Minibinder against a pentatricopeptide repeat-containing protein from Frankliniella fusca

The starting design is an 83-residue helical minibinder that rests mainly on its third and fourth helices against a pentatricopeptide repeat-containing protein from Frankliniella fusca. All structures and binding changes here are computed predictions, not observations.

Target sequence, possibly a single domain: MNLGRVSRTVLPNEKRITAPANMPELPLGTKSALKEYESFLAKSDLNLAAVCDYMSSYVRTSVADPERKSANKIPSQLLRNSLAQEMNLEGGNGKIAFRSLKLYKVFQGTLQAAFPDSDLEVADDALRRWLKDAK

Starting binder: ERERERERRRRFRKAFRREARALADKNKTKEELRESYDRLEDVLRERLDRYEVEEVMRIIRLLIRFGANEEDFEEILEAILSR

Co-folded model of the target and the binder:
């Protein structure tokens, strides 16, 4: 079919075969919202995959340094700065370890699908800096 | 009419399971995996429209990356057939 296809799919969520039930809202601003979202992601790998698929719209592939730019965008769609301030990547200094969360699997799964040959070290470096710089 | 639909659902389940198991085979080459994805896509077209096929295929690719097991594929199969 060639009827002026849009640059991205614009389908209602209620029509999706794999749409998760009761998907909580993003971005997350509190530890309570984080706990709820982590529970949602832990219920099934389908929930995890569905969120990764949603995040893929923020990946930038036709720009310079696409892994880094994508890795800077995705965390801002997952976390408000108020919650990000309570985290770092590894969990030092009494902060929440982002690397231990299902949200980290969302971050990495999204980027691995977009950059399948990458070890994602550039993405992890960008994420570490993004969390360190959160205000 | 009911009998024909039961037969179509049975054939679809069988074909879906066969191709999903083929995708889970860790010993496949990159080319063999591509062929398995193509065959699964053809199976899905028997019951799903183009946008639905694209959605399911994106999800299956993600599940394969997460190390998906048979339970994950069964959940998708149930979602398709419960429409």
């Amino acid at each position: 079919m060639n009827l002026g296809r849009v640059s991205r799919t614009v389908l209602p969520n209620e029509k999706r075969i794999t749409a998760p039930a009761n998907m909580p809202e993003l971005p997350l601003g509190t530890k309570s919202a984080l706990k709820e979202y982590e529970s949602f992601l832990a219920k099934s790998d389908l929930n995890l995959a569905a969120v990764c698929d949603y995040m893929s719209s923020y990946v930038r592939t036709s720009v310079a340094d696409p892994e880094r730019k994508s890795a800077n965008k995705i965390p801002s769609q997952l976390l408000r700065n108020s919650l990000a301030q309570e985290m770092n990547l590894e969990g030092g200094n009494g902060k929440i370890a982002f690397r231990s969360l299902k949200l980290y699997k969302v971050f990495q799964g999204t980027l691995q699908a977009a950059f399948p040959d990458s070890d994602l070290e550039v993405a992890d470096d960008a994420l570490r800096r993004w969390l360190k710089d959160a205000k | 009419e009911r009998e024909r639909e039961r037969e179509r659902r049975r054939r679809f389940r069988k074909a879906f399971r066969r191709e999903a198991r083929a995708l889970a085979d860790k010993n496949k080459t990159k080319e063999e995996l591509r062929e398995s994805y193509d065959r699964l896509e053809d199976v899905l077209r028997e019951r799903l429209d183009r946008y639905e096929v694209e959605e399911v295929m994106r999800i299956i690719r993600l599940l394969i990356r997460f190390g998906a097991n048979e339970e994950d594929f069964e959940e998708i199969l149930e979602a398709i057939l419960s429409r």

Binder L48, E52, V56 and R83 gather around I17 in a target loop, while binder Y51 touches target L11 and E55 hydrogen-bonds to target I17 and T18. Along helix 3, binder I59, L62, L63 and F66 cover the target helix running from D45 to D53, R58 forms a salt bridge with target D53, and R65 reaches target Q112. On helix 4, E75 and I76 meet target L46, and D72 lies near target D45. Each trial mutates the current lead, initially this design.

Trial 1 makes D72R, and the binder is predicted to be far looser than the current lead. The helix 4 aspartate sits near the like-charged target D45, so arginine might seem a natural partner, yet the variant cannot be placed reliably on the target. Charge pairing alone is apparently a poor guide here, and D72 stays.

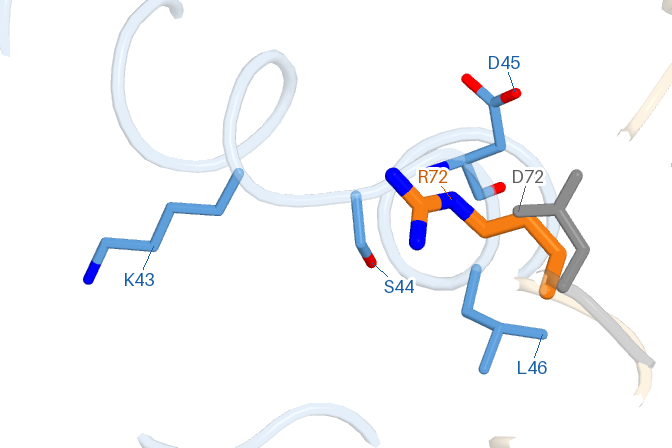
D72R laid onto the earlier pose near target S44, D45 and L46, with the old side chain gray, the new one orange and target residues blue. In every panel, a dashed line is a polar contact in that particular model; the description keeps to bonds found in a majority of the models.

In trial 2, E55L is predicted to weaken binding greatly and is dropped. The helix 3 glutamate lies against target R16 and I17, hydrogen-bonding to the backbone of I17 and T18 and to the T18 side chain. Leucine cannot make these bonds, which may be why no dependable pose emerges.

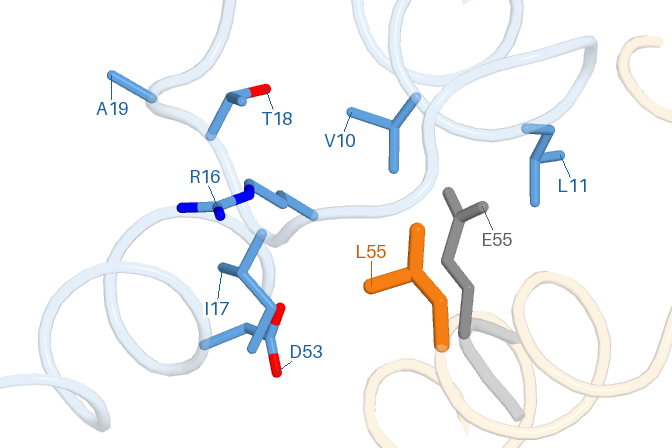
E55L beside target R16, I17 and T18.

Trial 3 pairs V56S with F66I, which seems highly unfavorable to modelled binding, and neither is kept. On helix 3, V56 touches target I17 and F66 spans target L48, A49 and C52. The variant's position is uncertain. Both mutations remove nonpolar surface, so either could be responsible.

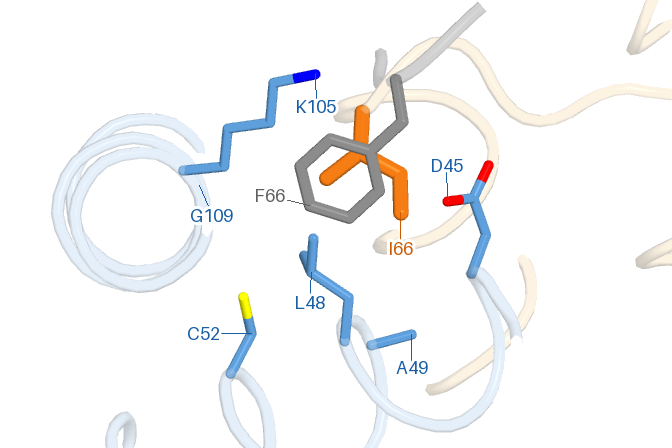
F66I beside target L48, A49 and C52.

For trial 4, the model says Y51P with E52Q strengthens the interface, and the variant becomes the current lead. Binder position 51 still touches target L11, and position 52 still touches target I17, so the contacts do not explain the gain. Proline may suit the start of helix 3, and glutamine removes a charge beside a nonpolar residue, but the effects are not separated.

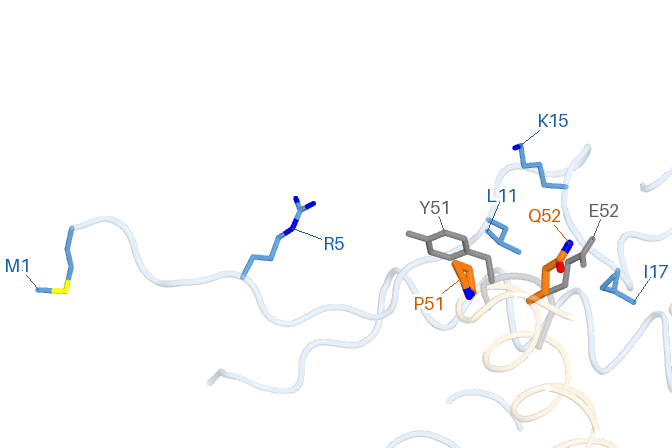
Y51P and E52Q near target L11 and I17.

Trial 5 sets E55Q against the current lead, and its predicted binding is inferior. Glutamine keeps the hydrogen bond to the target I17 backbone and touches target L11 and R16, but loses its bonds to T18. New contacts elsewhere, including binder A79 with target I17, do not compensate. The carboxylate seems the better acceptor for this loop, and E55 remains.

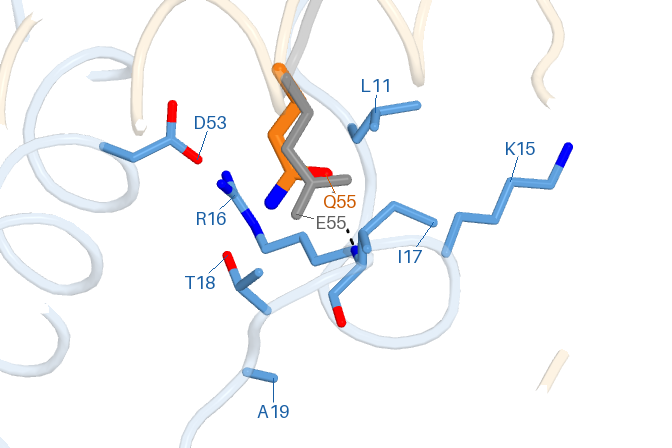
E55Q among target L11, R16, I17 and T18.

With I76L in trial 6, the binder is predicted to be far tighter, and the mutation is carried forward. Either side chain on helix 4 contacts target L46. With leucine, however, binder A68 and D72 settle against target D45, and D72 hydrogen-bonds to its backbone, while binder L63 loses touch with target L46. Moving the side chain's branch point outward plausibly lets this end of the binder seat more closely.

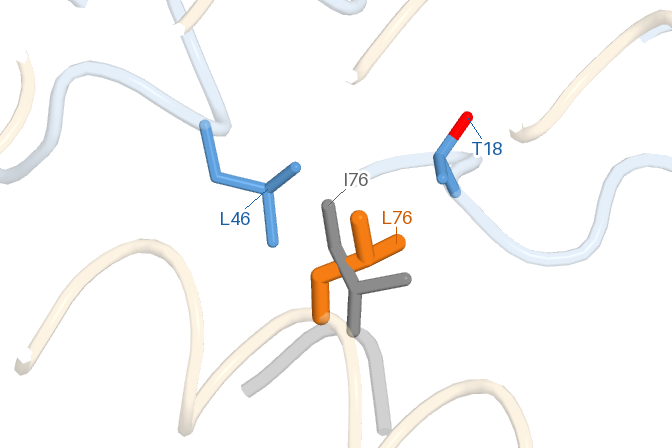
I76L near target T18 and L46.

Trial 7 combines E54S and R58D on helix 3, which weakens predicted binding and is not retained. In the current lead both residues hydrogen-bond to target T9, and R58 forms a salt bridge with target D53. Serine instead touches target R8. Aspartate gains salt bridges to target R5 and R8, but both it and binder E55 now lie near the negative D53. That repulsion may outweigh the new pairings.

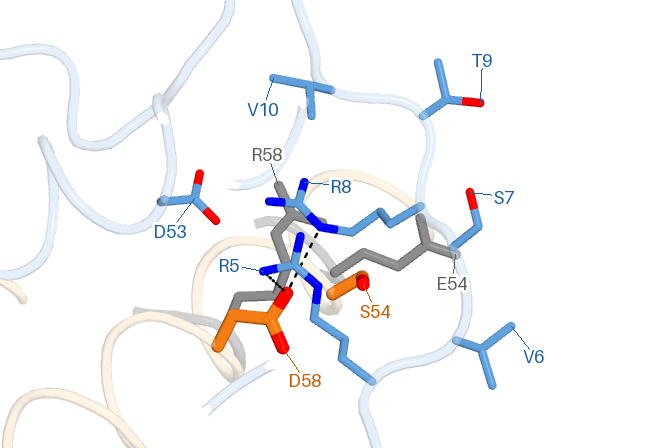
E54S and R58D near target R5, R8, T9 and D53.

In trial 8, L62F with I80D appears unfavorable to modelled binding, so the current lead stands. The larger ring on helix 3 keeps target A49 and C52 and trades G109 for D53, T110 and A113. Meanwhile binder F66 loses target A49 and G109, and binder A68 loses target D45, which suggests crowding. Position 80 on helix 4 only grazes target I17 either way, though its new charge could also contribute.

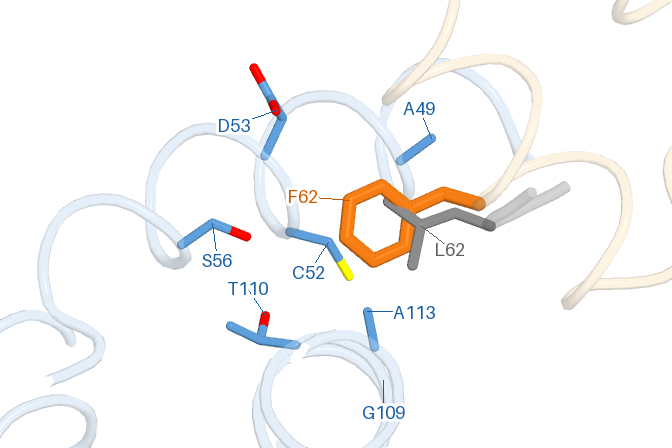
L62F among target A49, C52, D53, T110 and A113.

The model says V56W with R58K, trial 9, severely weakens the interface, and both are discarded. Binder V56 only brushes target I17, while R58 engages target T9 and D53. No trustworthy pose is found. Tryptophan may be too bulky, or lysine may keep the charge without reproducing arginine's hydrogen bonds.

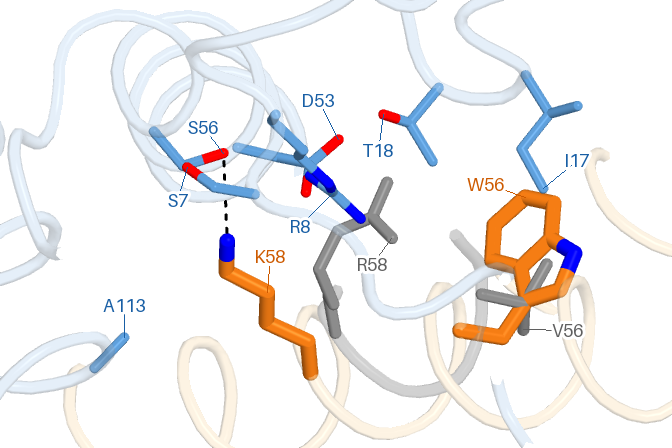
V56W and R58K near target I17, T18 and D53.

Trial 10 compares E54I with the current lead, and its computed binding is poorer, so it is set aside. The glutamate hydrogen-bonds to target T9, whereas isoleucine finds no lasting partner. A nonpolar, branched side chain probably gains nothing at this polar edge of helix 3.

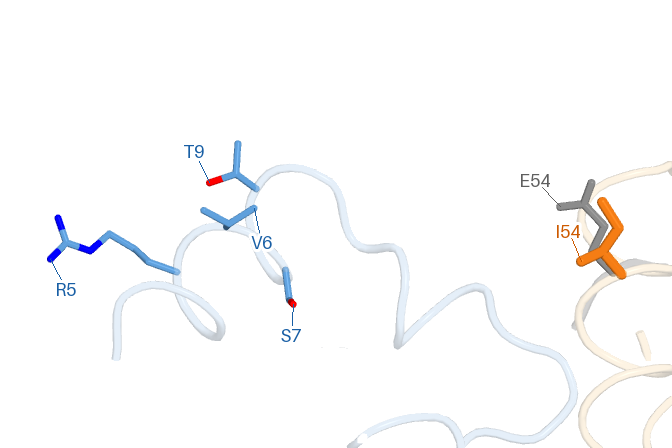
E54I near target R5, S7 and T9.

Trial 11 makes E55K and R65K, and the binder is expected to be much looser. Lysine 55 forms a salt bridge with target D53 and touches T18, but the hydrogen bonds to the target loop disappear, and binder L48 leaves target I17. Position 65 keeps its contact with target Q112. Given the single mutations at 55, that position is the likelier cause. Neither mutation is kept.

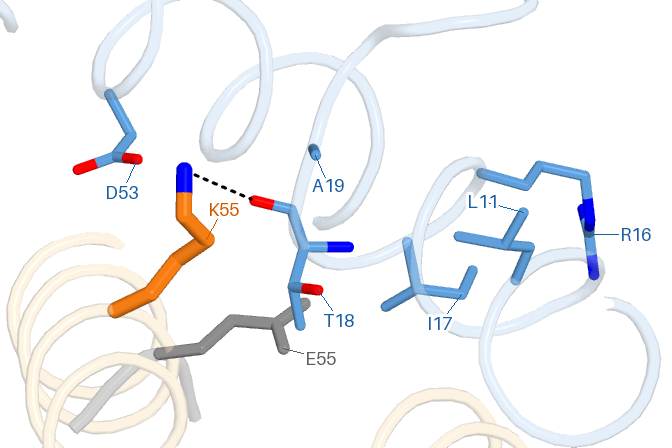
E55K near target I17, T18 and D53.

In trial 12, A68L with I80T sharply weakens predicted binding and goes no further. Binder A68, in the loop between helices 3 and 4, nestles against target D45, but leucine holds no stable contact, and binder F66 loses target C52 and G109. Position 80 remains marginal to target I17. The loop may need a small residue, although threonine could also disturb helix 4.

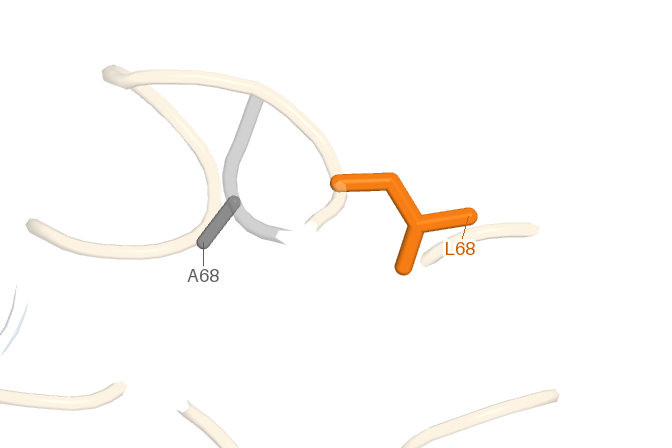
A68L with the old binder laid onto the new pose, and no target residue close enough to draw.

L63Q with E75D, trial 13, seems strongly unfavorable to modelled binding, leaving the current lead in place. Binder L63 lies against target D45 and A49, and E75 against target L46. The variant has no well-defined placement. A polar amide in the middle of helix 3's nonpolar face is a plausible cause, but the shorter acid is not tested alone.

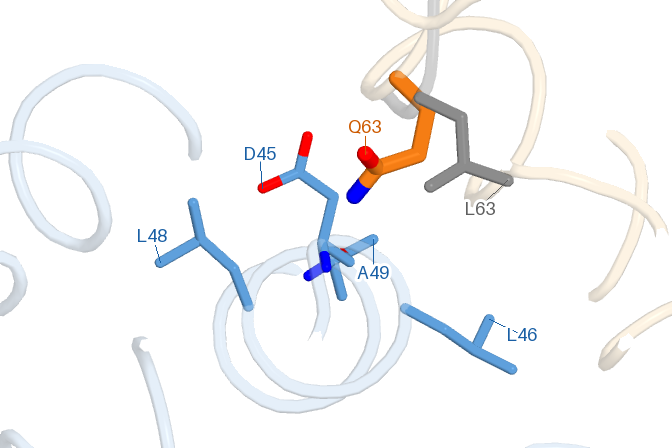
L63Q laid onto the earlier pose near target D45, L46 and A49.

For trial 14, the model says L62I with L76Y weakens the interface, and neither is adopted. Isoleucine keeps target A49 and C52 but exchanges G109 for D53. Tyrosine extends from target L46 to I17 and T18, while binder A68 comes off target D45. The wider reach may come at the expense of the close seating seen with leucine at 76.

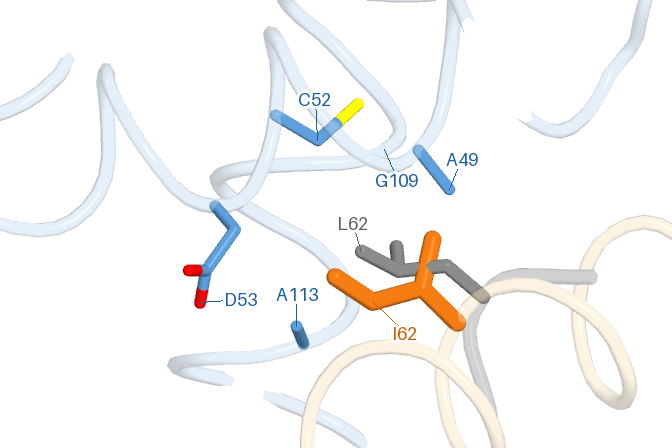
L62I near target A49, C52, D53 and G109.

Trial 15 sets E54N with D72E against the current lead, and predicted binding is about the same, so the lead is unchanged. Glutamate 72 preserves the contact and backbone hydrogen bond with target D45. Asparagine 54 loses the bond to target T9. Unless the two effects cancel, that bond is dispensable, and the cost of E54I may owe more to isoleucine itself.

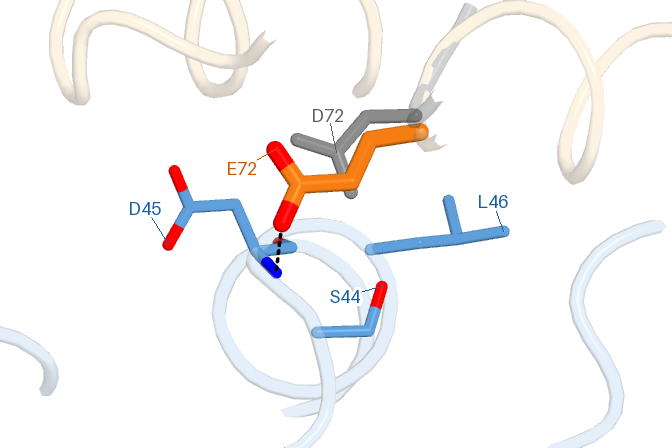
D72E beside target S44, D45 and L46.

With Q52F and R58V in trial 16, the binder is predicted to be far looser, and both are dropped. Phenylalanine still touches target I17, but valine only skims target R8 and D53, giving up the salt bridge and the bond to T9. Binder E55 loses its hydrogen bonds to target T18 and lies near D53, and binder L48 leaves target I17. Arginine may help E55 sit beside the target's acid, though the new ring could also displace the loop.

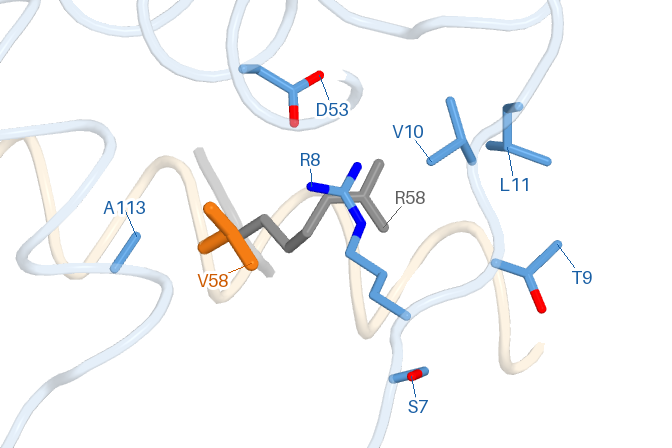
R58V near target R8, T9 and D53.

Trial 17 repeats E55L on the current lead, where it again greatly weakens predicted binding and is rejected. This time the binder shifts, and leucine touches target V10 and P12 instead of bonding to I17 and T18. Binder L48 and Q52 lose target I17, and binder I59 loses target T18. The glutamate therefore seems to hold its neighbors in register with the loop.

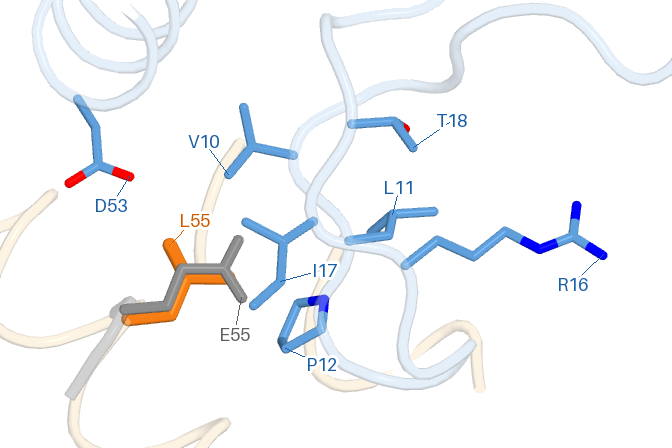
E55L near target V10, P12, I17 and T18.

In trial 18, V56I with E75N appears favorable to modelled binding, and the variant becomes the current lead. Isoleucine's extra carbon turns a glancing contact with target I17 into a full one. Asparagine 75 largely withdraws from target L46, while binder L63 regains L46 and binder F66 adds target D45. Better filling beside I17 or the removal of a charge could explain the gain.

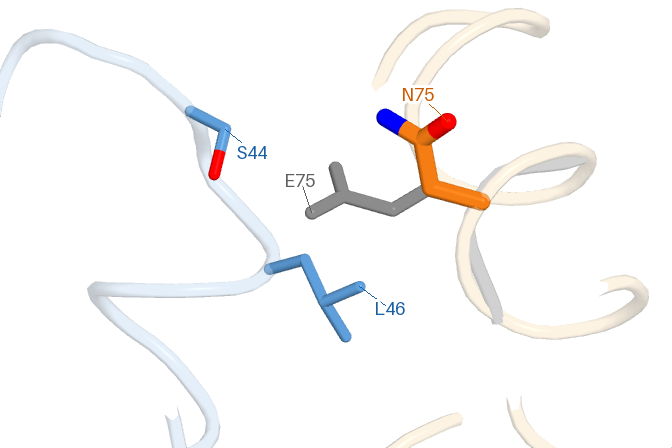
E75N near target S44 and L46.

The model says L48Q with F66E, trial 19, drastically weakens the interface, and neither is kept. Binder L48, in the loop before helix 3, covers target I17, and F66 lies across target D45, L48, A49, C52 and G109. The variant cannot be positioned with any certainty. Both mutations make nonpolar contacts polar, and glutamate would also bring a negative charge near target D45.

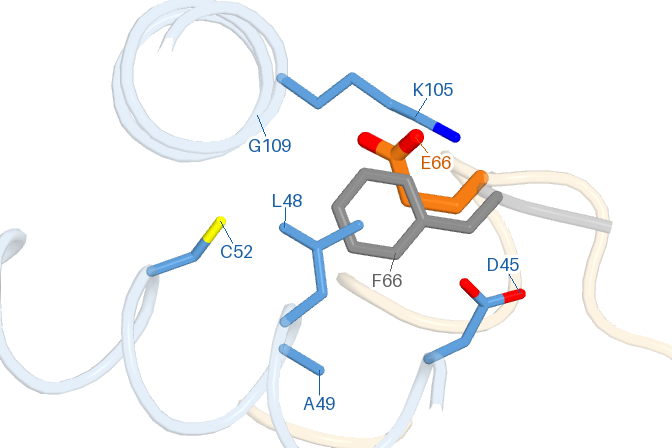
F66E laid onto the earlier pose near target D45, L48, A49 and C52.

The best design is the trial 18 variant, carrying Y51P, E52Q, V56I, E75N and I76L. It is predicted to bind far better than the start, and its interface is modelled with confidence.

Final binder: ERERERERRRRFRKAFRREARALADKNKTKEELRESYDRLEDVLRERLDRPQVEEIMRIIRLLIRFGANEEDFENLLEAILSR

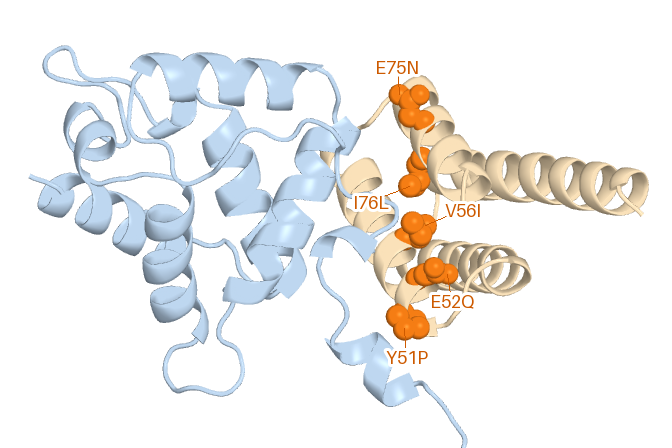
The final complex, with the target pale blue, the binder pale orange and side chains that differ from the start as orange spheres.

Against this target, the predictions favor a polar anchor beside a closely fitted nonpolar face. The anchor is glutamate at binder position 55, hydrogen-bonded to target I17 and T18, with arginine at 58 paired to target D53. Around target I17 they favor leucine at 48 and isoleucine at 56, with proline at 51 and glutamine at 52. The target helix is covered by binder I59, L62, L63 and F66, and target L46 is best met by leucine at 76, with a neutral asparagine nearby at 75. Near target D45, they favor a small residue at 68 and aspartate or glutamate at 72, which can bond to the backbone despite the like charge.

The predictions argue against replacing binder E55, even with glutamine, and against arginine at 72 or isoleucine at 54. Evidence from paired mutations, which is less certain, also discourages replacing R58, putting polar residues at 48, 56, 63 or 66, and adding large side chains at 56, 62, 68 or 76.